# A minibinder at the surface of a LOB domain-containing protein

The target was a LOB domain-containing protein from Pentapetalae.

Target sequence: MNPKRCAACKYLRRRCPKDCIFSPYFPPGDPDKFACIHRIYGAGNVSKMLQQLPVQTRAEAVESLSFEAKCRVEDPVYGCVGIISLLQTEIQKTQTLLARTQAEIAVAQAKHSQNPS

Starting binder sequence: NIFDGLSKEEKEEFKDSYLELAKGLLEEIEEIMENDDDDDEDSEIVRKLKKLAKRLFILAQFFENDINQ

Folding the sequences together gives this model.
């Protein structure tokens, strides 16, 4: 039994067993992380997923679900897709500007080479 | 929880949107890396984009596993 209940077991109002599947990923100092995941996905669904995953991949899975859950609390329609789509748009704008700037530099450099004074 | 209230069709739509967005991010990463002369290290932006793409693939897998049960 863990001496201090993890955030998941504290939220669920249950005993935190020594082999609690949530304990490594939901420390007591971050209760909002579990609250979001439970609200969006449910503790049972997350537990089922974690049990099916190799142990070394579970932390990243929890962080991925936590990320989406937090985004979905703030944007119930799009969740993380809304924010990442906006980021992708900004990246494409920046890449276009970079390519245009590089082409302008290359043209200027070619003109300088053609006029070796 | 919200997830249990989604239909199978809605879960498939979420999964597909995660996959499509992840694929788009991988294409952006390739374009950025083609413009980068440093072959040995990912830039900070490339590392962050790879992390986001991996998160989207993990989310898609979560939905896929639920759909197939």
């Amino acid at each position: 039994m863990n001496p201090k209940r993890c955030a998941a077991c504290k939220y669920l109002r249950r005993r935190c067993p020594k082999d609690c599947i949530f304990s490594p990923y939901f420390p007591p100092g971050d209760p909002d992380k579990f609250a979001c995941i439970h609200r969006i996905y449910g503790a049972g669904n997350v537990s089922k997923m974690l049990q099916q995953l190799p142990v070394q991949t579970r932390a990243e899975a929890v962080e991925s679900l936590s990320f989406e859950a937090k985004c979905r609390v703030e944007d119930p329609v799009y969740g993380c897709v809304g924010i990442i789509s906006l980021l992708q748009t900004e990246i494409q704008k920046t890449q276009t500007l970079l390519a245009r700037t590089q082409a302008e530099i290359a043209v200027a450099q070619a003109k300088h080479s053609q006029n070796p004074s | 929880n919200i997830f249990d209230g989604l239909s199978k069709e809605e879960k498939e739509e979420f999964k597909d949107s995660y996959l499509e967005l992840a694929k788009g991010l991988l294409e952006e990463i390739e374009e950025i890396m083609e413009n980068d002369d440093d072959d040995d290290e990912d830039s900070e932006i490339v590392r962050k984009l790879k992390k986001l793409a991996k998160r989207l693939f993990i989310l898609a897998q979560f939905f896929e596993n639920d759909i197939n049960q």

All structures and effects described here were computed rather than measured, each effect by comparing the scores of predicted interfaces.

## The second helix and its margin

The first step, I45→A in the binder's second helix, was superior to the starting design by the score. Neither isoleucine nor alanine touched the target consistently, so the contacts did not explain the gain. Alanine favors helices and may have suited the binder's own fold. This variant became the parent sequence.

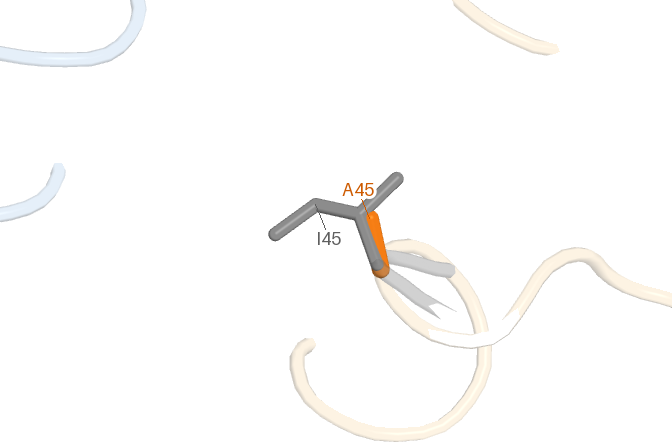
Binder edit I45→A, with the old side chain gray and the new one orange; target residues, blue in the close-ups, are too distant to appear here. Only one of the repeated predictions is pictured each time, with dashes for its possible hydrogen bonds; a bond that most other predictions lack is treated as absent in the text.

## The N-terminal loop and the two helical faces

Step 2 combined F3→A, Y18→N and L56→N, and predicted affinity was far lower. Binder F3 had rested against target Y41 and N45 while its backbone hydrogen-bonded to that of I40. Y18 had hydrogen-bonded to target E68 and lain against C80 and V81, and L56 had met target I84. The variant could not be placed reliably, plausibly because so much nonpolar surface was removed at once.

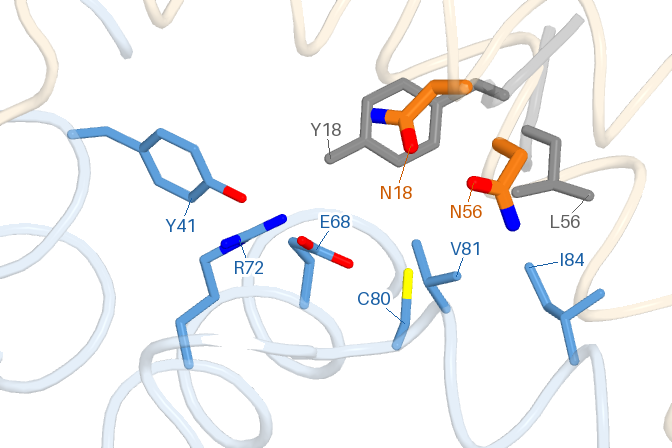
Binder edits Y18→N and L56→N, with target Y41, E68, R72, C80, V81 and I84.

With Y18→Q, L49→P and F62→Y in step 3, the modelled interface deteriorated sharply, leaving no dependable arrangement. In the parent sequence, L49 touched target I91, and F62 sat among target Y41, N45, M49 and L65. Proline may have disrupted the second helix, although the lost ring at 18 or the added hydroxyl at 62 could also have mattered.

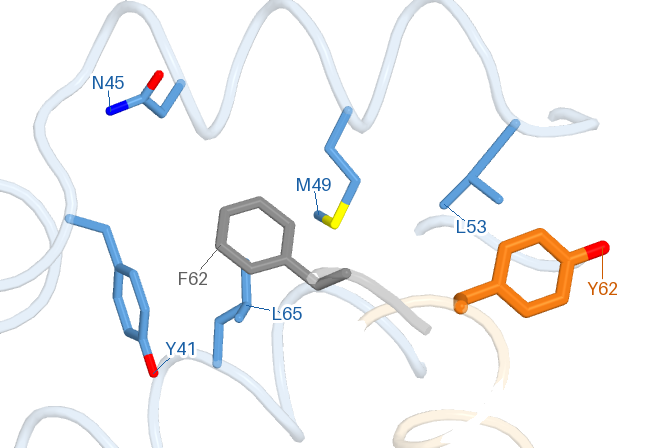
Binder edit F62→Y laid onto the earlier pose, with target Y41, N45, M49, L53 and L65.

Step 4 brought N1→G, K51→D and Q69→N, and the binder was much less likely to bind, by the model. N1 had lain against target Y41 and G42, Q69 had hydrogen-bonded to target K48, and K51 had no lasting partner. The edits trimmed both terminal side chains and reversed a charge, but the position of the variant was too uncertain to tell which mattered.

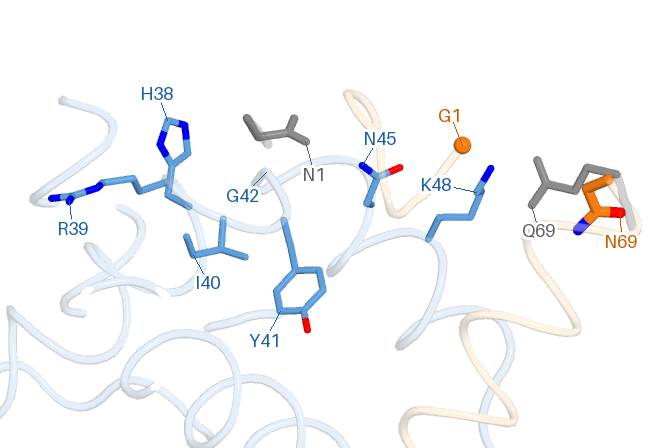
Binder edits N1→G and Q69→N laid onto the earlier pose, with target residues including Y41, G42 and K48.

F3→Q, L25→Y and E31→T, made together in step 5, were far inferior by the score. Binder L25 had contacted target I84, whereas E31 only grazed target Q95. No trustworthy complex emerged. Losing the ring beside target Y41 and adding a bulky one beside I84 were both possible causes.

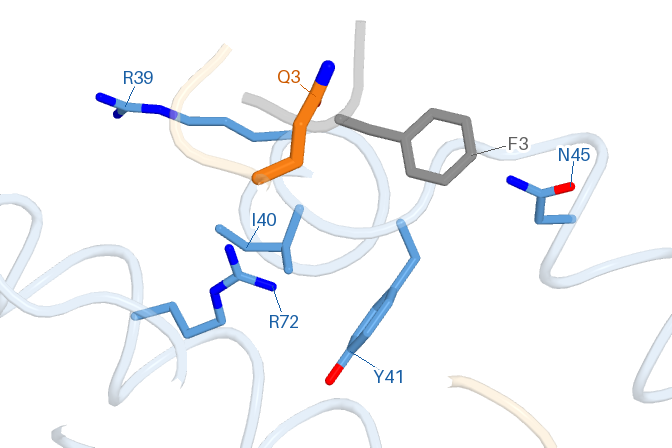
Binder edit F3→Q, with target R39, I40, Y41, N45 and R72.

Step 6 made N1→S alone, and predicted affinity fell steeply. The model no longer settled on a placement for the binder. Serine is polar but shorter than asparagine and perhaps could not fit against target Y41 and G42 in the same way, though that modest contact hardly accounted for so large an effect.

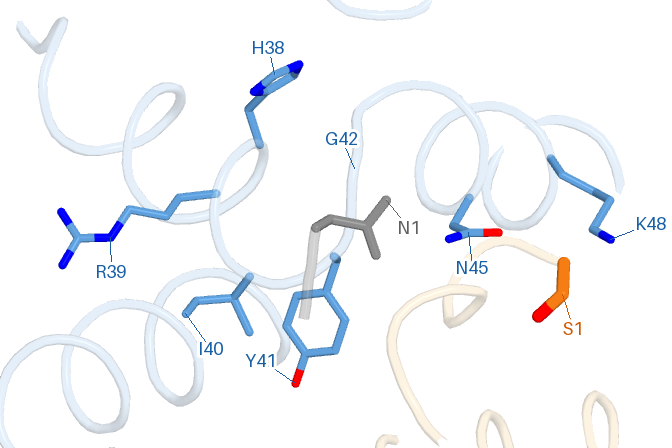
Binder edit N1→S laid onto the earlier pose, with target residues including Y41, G42 and N45.

After F3→M, F14→L and K54→R in step 7, the modelled interface deteriorated greatly. M3 kept the backbone hydrogen bond to target I40 and the contact with Y41, but lost N45. L14 only brushed target R72, against which the phenylalanine had rested, while R54 formed a salt bridge with target E60. That charge pair apparently could not offset the loss of flat aromatic surface, although no edit was isolated.

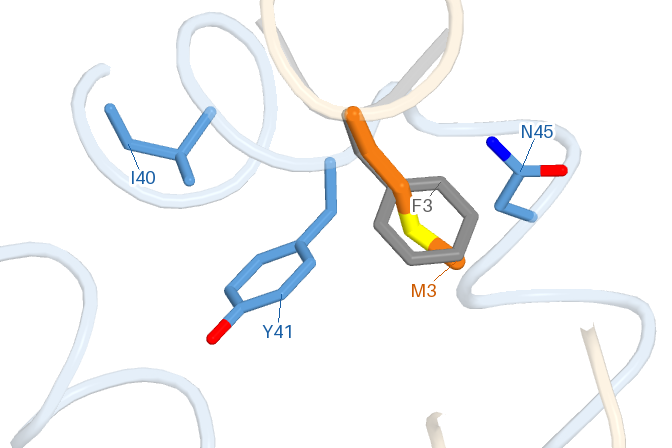
Binder edit F3→M, with target I40, Y41 and N45.

## The nonpolar stretch from target V81 to I91

In step 8, L21→E left the binder far less likely to bind, by the model. This leucine in the first helix had covered target V81 and I84, and the glutamate variant had no reliable position. Burying a carboxylate against those hydrocarbon side chains would probably cost it its water without offering a polar partner.

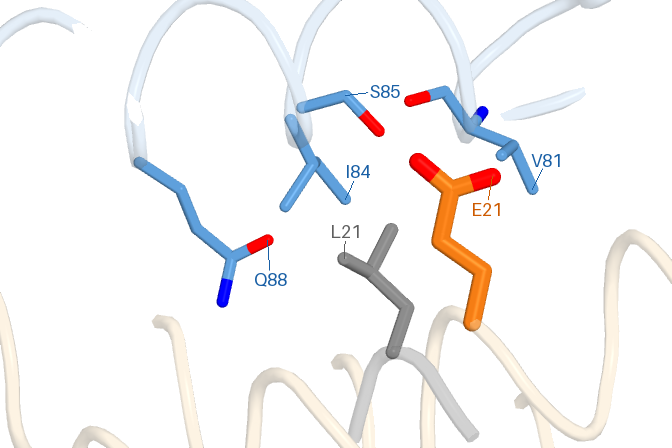
Binder edit L21→E laid onto the earlier pose, with target V81, I84, S85 and Q88.

L49→H, the edit of step 9, gave much lower predicted affinity. Leucine had met target I91, but histidine lay against T94 and L98 instead, and binder L25 lost its contact with target I84. The polar ring seemed to shift the fit, and its new contacts did not compensate.

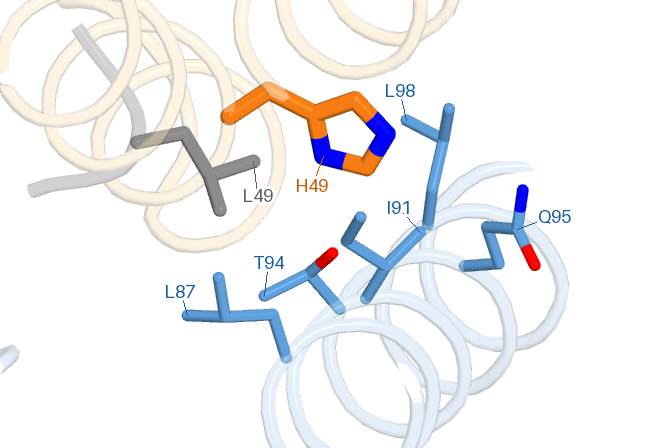
Binder edit L49→H, with target L87, I91, T94, Q95 and L98.

Step 10 joined F3→T, F14→R and L52→F and was greatly inferior by the score, with no credible placement. Binder L52 had fitted against target F67 and I84, where a ring might be crowded. Arginine at 14 would also have brought positive charge near target R72, and threonine removed the ring at 3. These effects could not be separated.

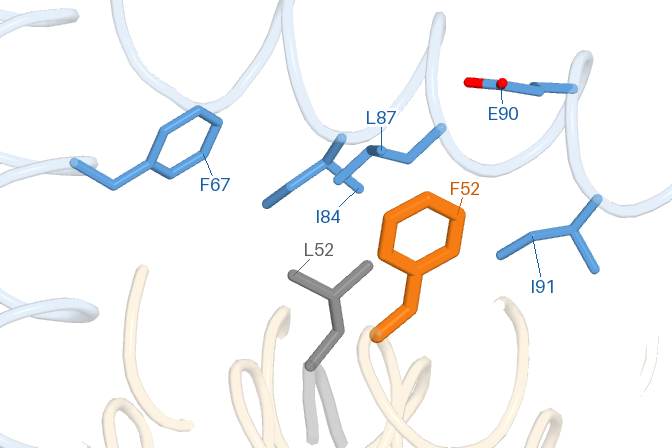
Binder edit L52→F, with target F67, I84, L87, E90 and I91.

The modelled interface deteriorated markedly with L25→F in step 11. Phenylalanine still touched target I84 and also reached Q88, but binder L52 lost target F67. The larger residue may have pushed neighboring surfaces out of register, a reading consistent with the earlier variant carrying tyrosine here.

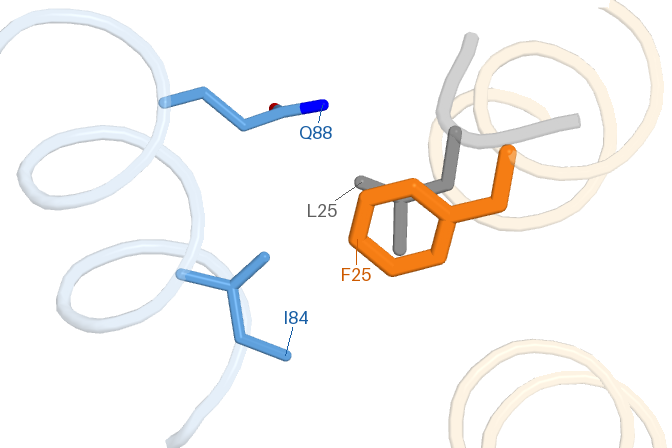
Binder edit L25→F, with target I84 and Q88.

## The N-terminus and the surroundings of target I84

Step 12, N1→W, made the binder much less likely to bind, by the model. Tryptophan kept the contacts with target Y41 and G42. However, binder I2 lost its backbone hydrogen bond to target R39, L52 lost target I84, and Q69 lost its hydrogen bond to target K48. With serine also having fared poorly, the position appeared to need something close to asparagine's size and polarity.

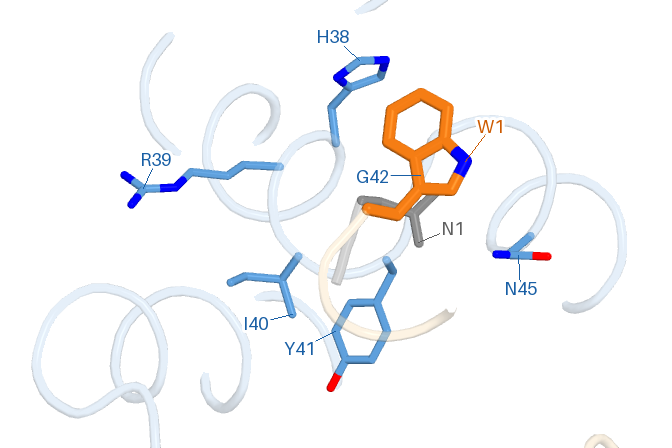
Binder edit N1→W, with target H38, R39, I40, Y41, G42 and N45.

For L21→I in step 13, predicted affinity was lower, though the drop was milder than with glutamate. Isoleucine touched the same target residues, V81 and I84, so the contacts alone gave no explanation. Keeping the position nonpolar probably helped, while branching nearer the backbone may have suited the helix or the surface less well.

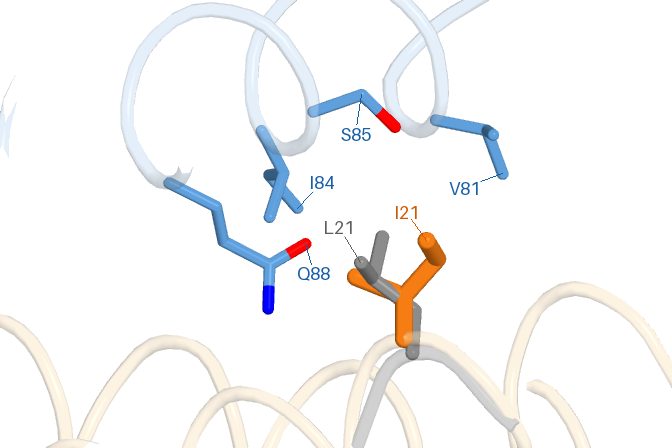
Binder edit L21→I, with target V81, I84, S85 and Q88.

By the score, L56→Y in step 14 was far inferior. Leucine had lain against target I84, and with tyrosine the binder's position became uncertain. The site may have lacked room for a large ring with a polar tip. Taken with the asparagine variant, this suggested a preference for a medium-sized aliphatic residue.

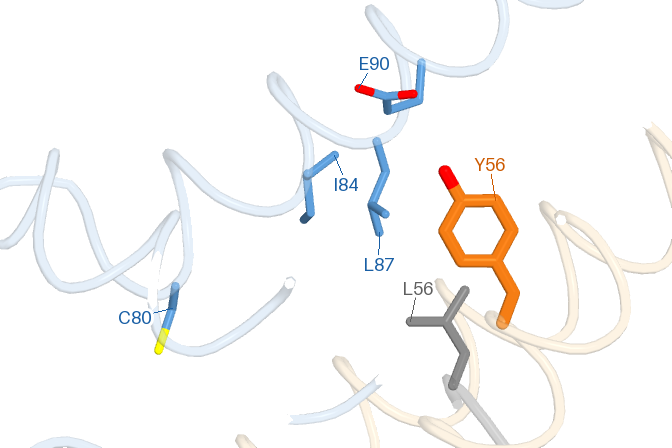
Binder edit L56→Y, with target C80, I84, L87 and E90.

## The flanks of the interface

Step 15 combined E28→Q, R55→H and F62→I, and the modelled interface improved. Binder E28 had touched target I91, whereas Q28 hydrogen-bonded to the side chains of target Q88 and Q92 and to the backbone of Q88. An amide can both donate and accept hydrogen bonds, which suits such neighbors. H55 kept arginine's contacts with target S64 and F67 and added a hydrogen bond to S64. The smaller I62 retained target M49 and L65 but gave up Y41 and N45.

Elsewhere, binder F3 gained target M49, L52 gained L87, and L59 gained S64. Binder I2 lost its backbone bond to target R39, and Y18 lost both its hydrogen bond and its packing with target E68. The gain belonged to the edits as a set, and all three joined A45 in the new parent sequence.

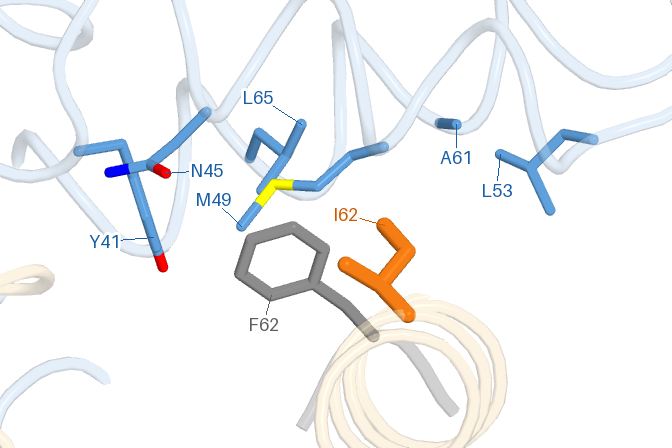
Binder edit F62→I, with target Y41, N45, M49, L53, A61 and L65.

With F3→N, Y18→I and K54→Y in step 16, predicted affinity was far lower than for that parent sequence. F3 had been lying against target Y41, N45 and M49, Y18 against target C80 and V81, and K54 had formed a salt bridge with target E60. The variant had no dependable position, plausibly from the combined loss of those rings and the charge pair.

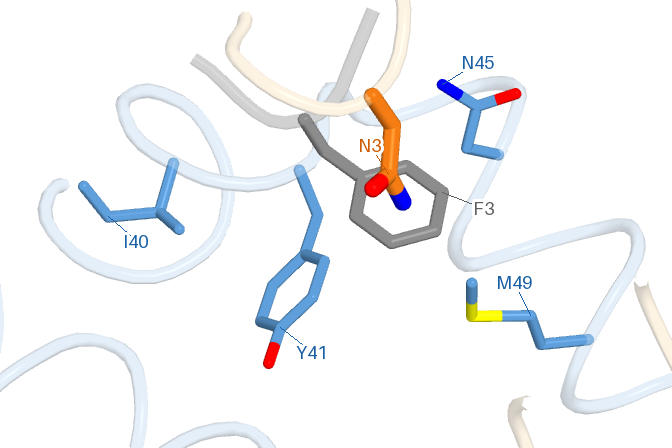
Binder edit F3→N, with target I40, Y41, N45 and M49.

## The whole interface

The best design came from step 15 and carried E28→Q, I45→A, R55→H and F62→I. It was far superior to the starting design by the score, and its interface was predicted with confidence.

Final binder sequence: NIFDGLSKEEKEEFKDSYLELAKGLLEQIEEIMENDDDDDEDSEAVRKLKKLAKHLFILAQIFENDINQ

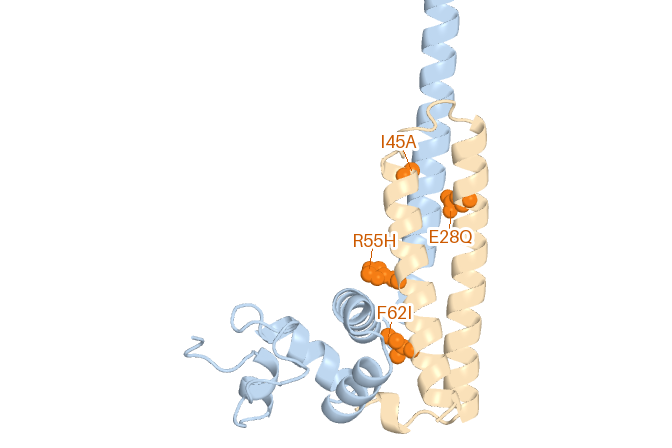
The final complex, with the target pale blue, the binder pale orange and the side chains that differ from the start as orange spheres.

The predictions favored a close aliphatic fit along target V81, I84, L87 and I91, supplied by leucines at binder positions 21, 25, 49, 52 and 56. Single edits supported leucine at all of these except 52. Charge, polar rings and added bulk were disfavored where tried, and even isoleucine fell short at 21.

Beside target Y41, the model preferred asparagine at binder position 1 to serine or tryptophan, and in the final complex it hydrogen-bonded to the Y41 backbone. Binder I2 and F3 paired with the backbone of target I40, and D4 hydrogen-bonded to target N45. Every variant that replaced binder F3, F14 or Y18 scored much lower, so keeping these aromatic residues was the cautious choice, although none was changed alone.

On the flanks, the predictions favored a combination: an amide at binder 28 facing target Q88 and Q92, histidine at 55 beside target S64, and a compact nonpolar residue at 62 against target M49 and L65. The best design also kept a positive charge at 54 opposite target E60 and carried alanine at 45, which made no lasting contact with the target.